Designing a minibinder for an Acinetobacter Knr4/Smi1-like protein

The surface this binder covers on its target, a Knr4/Smi1-like domain-containing protein from Acinetobacter, combines helices, strands and loops. Many of its side chains are acidic, with hydrophobic and basic ones among them. The binder has 68 residues and two helices.

Target sequence: MKNEIMPFPLEYKFITATEEQLGFNFPEKYKAKMQIDNGGEFGISLSDEDEDEDEDEDEDEDEDEDEDEDDYIESWFLFPFQDTTDIKRIKRTMGHLVEEHKSTREIEDFPANSVAIAHNGAGDYLLMRAADDSQLGEEIYLWRHDDVEFIYLIASSIAELIQYE

Starting binder: RRRKRRKRRRKRKLYRIMDRIIQKLFDKEVDELIEENGEDSIEDIFKIYQFFKFLRKFFRRLIIKLFQ

Computed backbone of the complex, before any changes:
């Protein structure tokens, strides 16, 4: 049946378990998104001043390379919450947010009081930040590994980046 | 500025290709293990995950050196 492709809904107990392991509490819009579909790939348009980029169609690009519009859209992947319901879910969430958080703590310049929620496969992360408490804010920030001094606000919440259906 | 953008774009494309290959290999290895051992495979899946995580870090460093 072609209509059997479904999101990966997440039981709330796994969110609570993740919060306990991290020592942070997640914001409501992010929790709502993750309950409907745990993880997932999405695109972000991060075109700042690149819209005046040349329209050179005669560049020697690889056949499998992005077109001009694809150059403005970066693919990002949400870390899922760990879901131990069955072996299929365990496999799918092996690279879960808590495990990846441990990895980011090993990065010398990674921002403090933050949790990485997504990656692009190239060493860059999207993150949420907490102030002086354990509550992560709704705002989404970009951190790039080759520009470690800066954290860029890119959205007021995950709902601006992901249209969960 | 244009030269930097093209270099970063090529790097990202290489990362995406490498990541997809590694993910496919991970999925295949783990599916075979689950088929052979069922739920007894969970600890071994985690070890395989850690190995592929190391491979991603290793190849990421190689890509960085290629573009220096």

However plausible they seem, all structures and binding effects here are computed rather than measured. Each trial makes replacements in the current lead, initially the starting binder, and is compared with it.

In trial 1, binder Arg2 goes to His, Arg12 to Tyr, Lys13 to Leu and Asp31 to Glu. Arg2 has no stable partner, and Lys13 grazes target Asp71. Arg12 forms a salt bridge with target Glu74, near the like-charged Arg144, and Asp31 forms one with target Lys91. What is the consequence for binding?

Prediction: essentially unaltered binding, so the lead stays. The binder repositions. Tyr12 lies against target Glu74, Ala122 and Arg144, hydrogen-bonding to Asp124 and Arg144, and His2 hydrogen-bonds to target Asp66. Leu13 and Glu31 lack partners. Gains may offset the lost salt bridges.

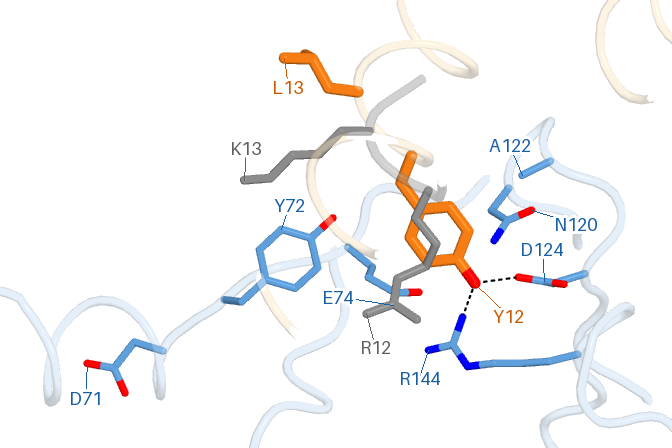
Arg12 to Tyr and Lys13 to Leu near target Glu74, Ala122 and Arg144, with old side chains gray, new ones orange and target residues blue. Dashes in these pictures mark polar contacts in a single prediction; only those that persist from model to model count as bonds in the text.

Trial 2 changes binder Arg1, which brushes target Glu49, to Lys. Is binding impaired?

Prediction: no, it is preserved, and the lead stays. Lys1 finds no lasting contact, although the binder shifts and its Tyr15 hydrogen-bonds to target His145. The terminal arginine probably contributes little.

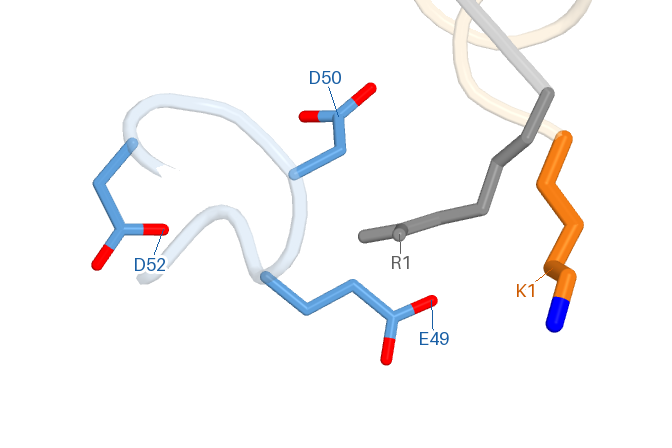
Arg1 to Lys, with target Glu49, Asp50 and Asp52.

Trial 3 changes Phe26 to Tyr, at a first-helix position with no steady hold on the target. Does binding get worse or better?

Prediction: better, most likely, and this becomes the current lead. Tyr26 just reaches target Met94, while binder Lys53 gains a salt bridge with target Glu100. The added hydroxyl may suit a partly exposed position, but so light a contact hardly explains the gain.

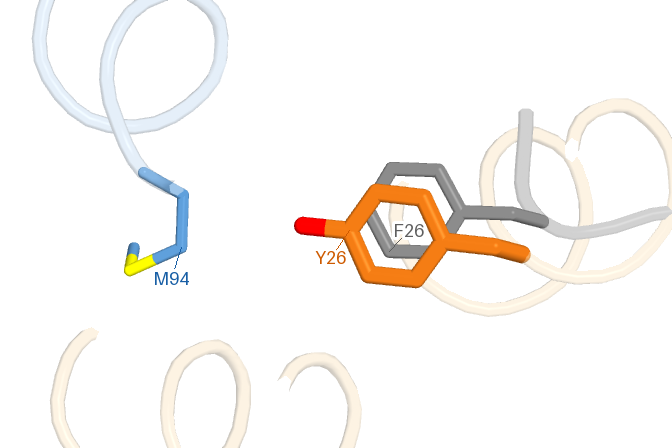
Phe26 to Tyr beside target Met94.

Trial 4 changes binder Val30, which rests against target Lys91, to Ala. What does this mean for binding?

Prediction: enhanced binding, and Ala30 is carried forward. It still touches Lys91, and binder Tyr26 now lies against that lysine and hydrogen-bonds to its backbone. Although binder Lys11 loses a salt bridge with target Asp146, the smaller side chain may let the helix settle more snugly.

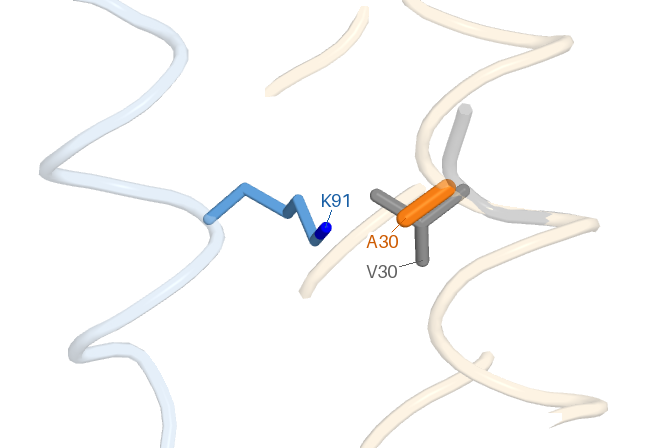
Val30 to Ala beside target Lys91.

Trial 5 changes binder Arg20, in light contact with target Glu41 and Ser75, to Phe. Does binding suffer?

Prediction: no, it is about the same, and the lead stands. Phe20 makes no steady contact, suggesting that this polar patch offers a ring little to grip.

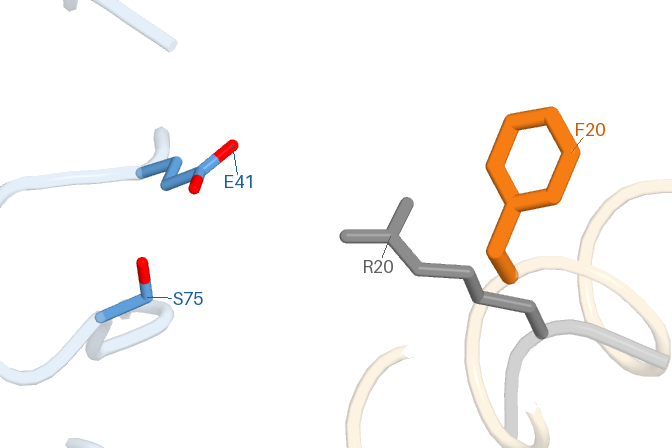
Arg20 to Phe, with target Glu41 and Ser75.

Trial 6 changes binder Arg6, which skims target Glu57 and Glu59, to Ala. Is binding weaker or stronger?

Prediction: most likely neither, so Arg6 remains. Ala6 has no partner, and binder Arg5 leaves target Glu51. Glancing contacts with this acidic stretch seem dispensable.

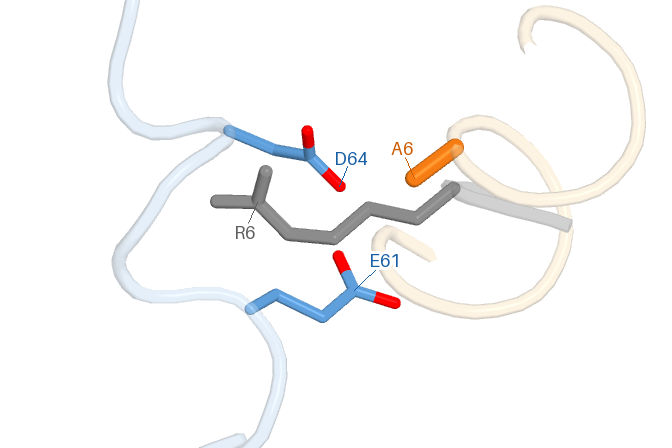
Arg6 to Ala, with the old binder overlaid on the new pose and target Glu61 and Asp64 shown.

Trial 7 changes Arg60 to Ile in the second helix. The arginine hydrogen-bonds to the backbone of target Gly121 and lies over Ala122 and Gly123. How does binding respond?

Prediction: little change, and the lead is kept. Ile60 only grazes those residues and its side chain cannot hydrogen-bond, so the arginine's hold on this loop appears inessential.

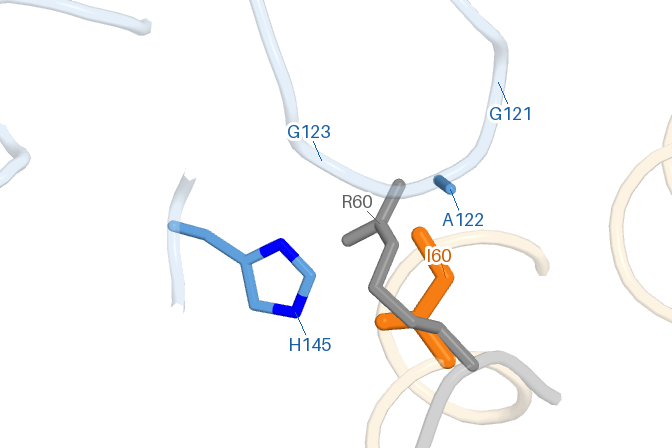
Arg60 to Ile near target Gly121, Ala122 and Gly123.

Trial 8 combines binder Arg6 to Gln, Arg12 to Trp, Tyr26 to Val and Asp27 to Ser. Arg6 skims target Glu57 and Glu59, and Arg12 sits near target Arg144. Tyr26 and Asp27 both lean on target Lys91, with a backbone hydrogen bond and a salt bridge respectively. Is binding impaired?

Prediction: yes, severely, and the variant is dropped. The binder moves, with Gln6 brushing target Glu67 and Trp12 against target Glu74. Ser27 hydrogen-bonds to Lys91, but Val26 loses contact. A loosened grip on Lys91 is a plausible cause, though no replacement can be blamed alone.

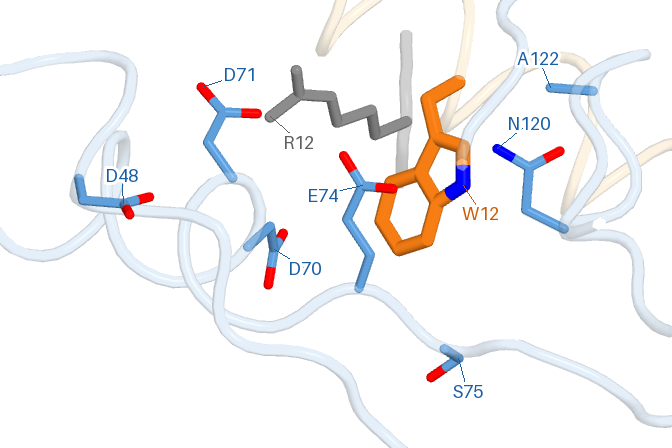
Arg12 to Trp, with target Glu74, Asn120 and Ala122 among its surroundings.

Trial 9 changes binder Arg16, which only just meets target Ser75, to Met. Does binding get worse or better?

Prediction: better, most likely, giving a new current lead. Met16 nestles against target Glu74 and Asn120. As the binder shifts, its Arg12 forms a salt bridge with Glu74 and its Arg9 meets target Tyr72. A flexible, uncharged side chain may fit here more closely than arginine, despite the acidic neighbour.

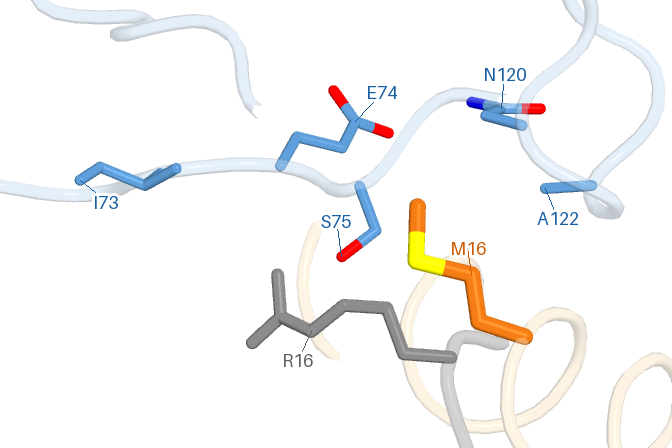
Arg16 to Met beside target Glu74, Ser75 and Asn120.

Trial 10 revisits binder Arg1 to Lys, with the arginine now grazing target Glu57. What follows for binding?

Prediction: unaltered binding, and the lead stays. Lys1 again lacks a partner. Binder Lys53 and Lys57 gain salt bridges with target Glu99 and Glu106 respectively, without evident benefit.

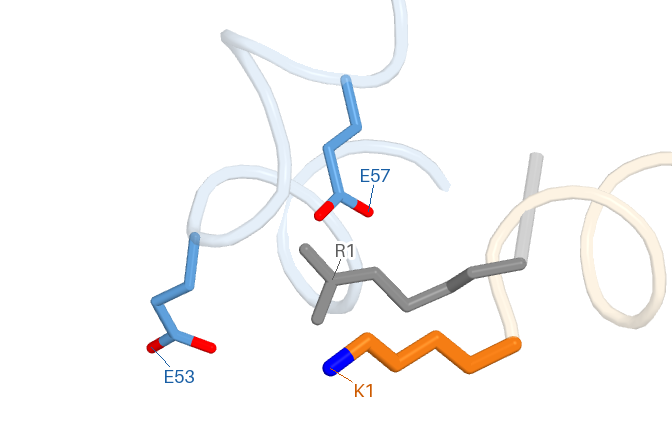
Arg1 to Lys, with target Glu53 and Glu57.

Trial 11 combines binder Arg1 to Tyr, Arg20 to Ala, Ala30 to Leu and Phe46 to Leu. On the target, Arg1 grazes Glu57, Arg20 now forms a salt bridge with Glu41, Ala30 touches Lys91, and Phe46 covers Met94 and Glu99. Does binding suffer?

Prediction: yes, it is impaired, so none is kept. Tyr1 and Ala20 have no partners, and Leu46 retains only Met94. Leu30 still touches Lys91, but binder Tyr26 and Asp27 lose their polar bonds to it. Bulk at position 30 may push them away, consistent with trial 4, though the other replacements could contribute.

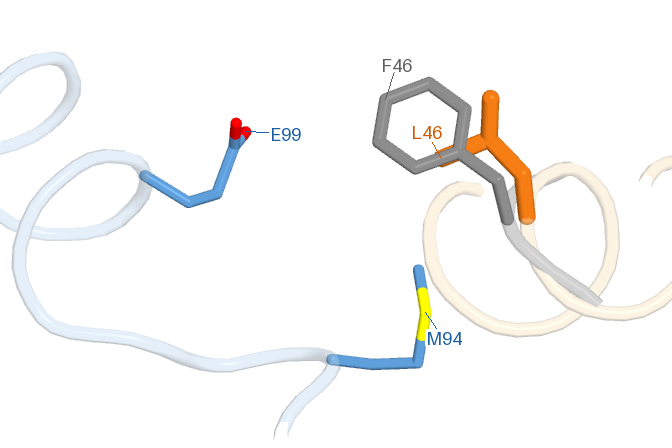
Phe46 to Leu near target Met94 and Glu99.

Trial 12 changes binder Arg10, which has no regular target contact, to Lys. Is binding weaker or stronger?

Prediction: most likely neither, and the lead is unchanged. Lys10 keeps the charge and likewise stays clear of the target.

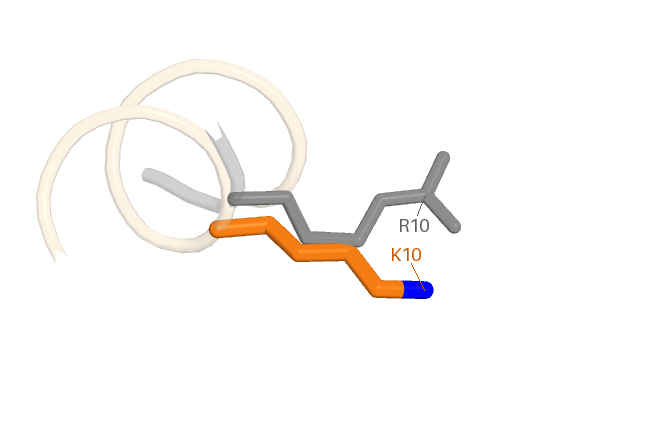
Arg10 to Lys, with no target residue close enough to draw.

Trial 13 combines binder Arg10 to Lys, Tyr15 to Ser, Asp40 to Asn and Ser41 to Ala. Tyr15 rests on target Ala122 and Ser41 brushes target Ile87, while the others have no partners. What is the effect on binding?

Prediction: enhanced binding, and all four enter the current lead. Ser15 still meets Ala122, the other new residues make no steady contact, and binder Arg60 settles against target Gly123. A smaller residue may suit that loop, but the contacts leave the cause unclear. Lys10 alone made no difference.

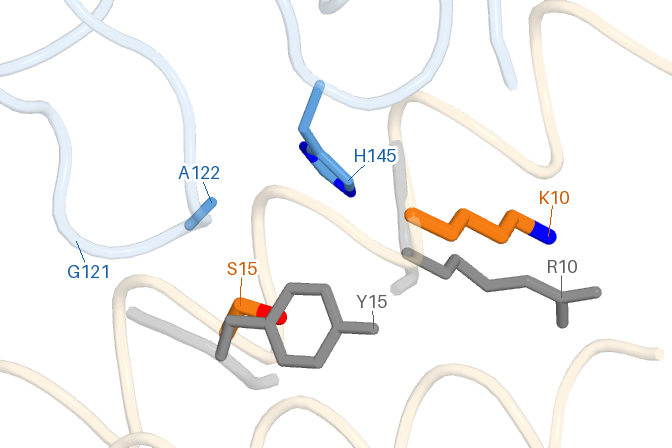
Tyr15 to Ser and Arg10 to Lys, with target Gly121, Ala122 and His145.

Trial 14 combines binder Arg8 to Lys, Lys13 to Glu, Asp27 to Asn and Phe59 to Tyr. Arg8 holds target Asp146 by a salt bridge and a backbone hydrogen bond, Lys13 grazes target Tyr72, and Asp27 pairs with target Lys91. Phe59 has no partner. Is binding impaired?

Prediction: no, it is preserved, though the lead stays. Lys8 and Asn27 merely brush the old partners, and Glu13 and Tyr59 have none. The lost salt bridges may be worth little, perhaps because water competes for them.

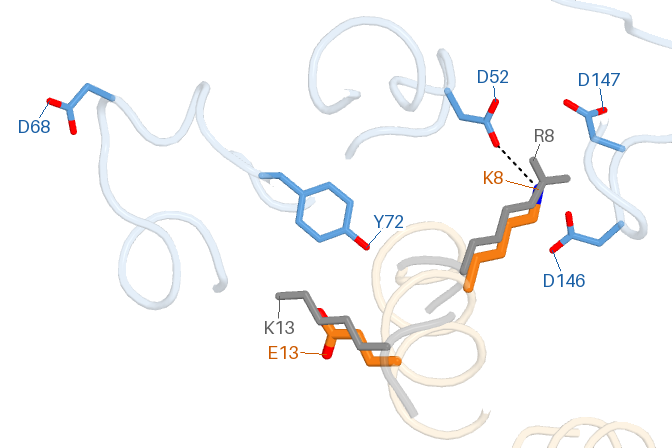
Arg8 to Lys and Lys13 to Glu, with target Tyr72, Asp146 and Asp147.

Trial 15 changes binder Arg3, which lacks a stable target contact, to Lys. Does binding get worse or better?

Prediction: most likely neither, so Arg3 stays. Lys3 is equally unengaged, as might be expected of a conservative swap outside the interface.

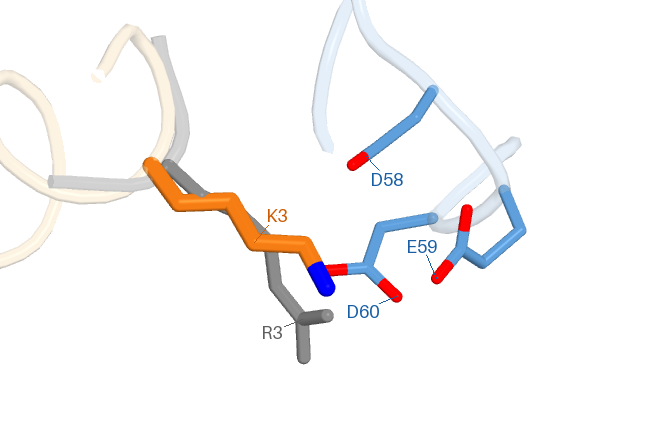
Arg3 to Lys, with target Asp58, Glu59 and Asp60.

Trial 16 combines binder Arg8 to Asn, Lys11 to Arg, Ile34 to Ala and Ile45 to Phe. Arg8 grips target Asp146, and Lys11 is free. Ile34 presses on target Ile87 and Lys91, and Ile45 on Lys91 and Met94. What is the consequence for binding?

Prediction: reduced binding, and the lead is retained. Asn8 scarcely reaches Asp146, but Arg11 takes over the salt bridge and hydrogen-bonds to target His145. Phe45 spans Ile87, Lys91 and Met94, while Ala34 only grazes Ile87 and binder Asp27 loses its bridge to Lys91. Disturbed hydrophobic packing is a reasonable suspect, although no replacement is isolated.

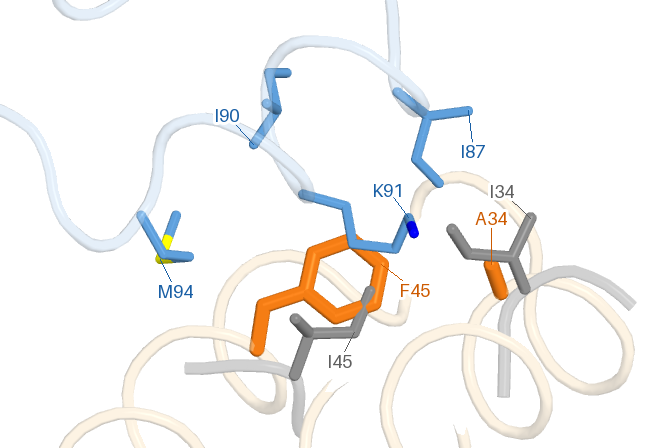
Ile45 to Phe and Ile34 to Ala near target Ile87, Ile90, Lys91 and Met94.

The best design overall comes from trial 13 and is predicted to bind far better than the start, with a confidently modelled interface. It carries Arg10 to Lys, Tyr15 to Ser, Arg16 to Met, Phe26 to Tyr, Val30 to Ala, Asp40 to Asn and Ser41 to Ala.

Final binder: RRRKRRKRRKKRKLSMIMDRIIQKLYDKEADELIEENGENAIEDIFKIYQFFKFLRKFFRRLIIKLFQ

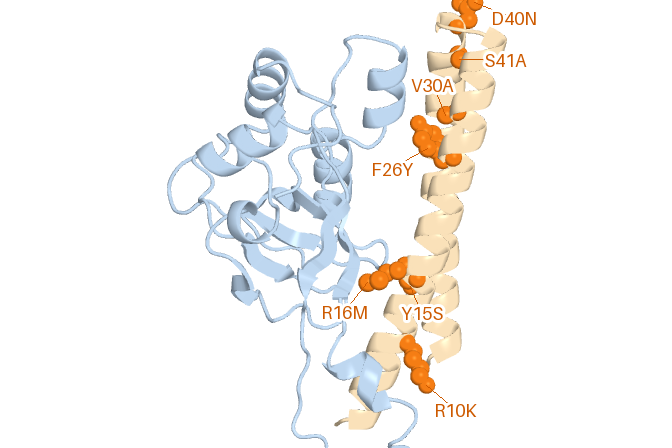
The final complex, with the target pale blue, the binder pale orange and side chains that differ from the start as orange spheres.

What does this target want? The predictions favor a close fit around its Ile87, Ile90, Lys91 and Met94. On the binder, that means Tyr26 to reach the Lys91 backbone, a small Ala30, and hydrophobic Ile34, Ile42, Ile45 and Phe46. Tyr49 and Lys53 supply polar bonds to target Glu100, though neither they nor Ile42 were varied. At the other patch, the predictions favor uncharged Met16 against target Glu74 and Asn120, and accept a small Ser15 by target Ala122.

Basic binder residues complement the target's acids, yet several can be replaced at little predicted cost, and swapping arginine for lysine near the N-terminus gains nothing. The changes to avoid appear to be enlarging position 30, shrinking 26, 34 or 46, and enlarging 45, with the caution that each fared poorly only alongside other replacements.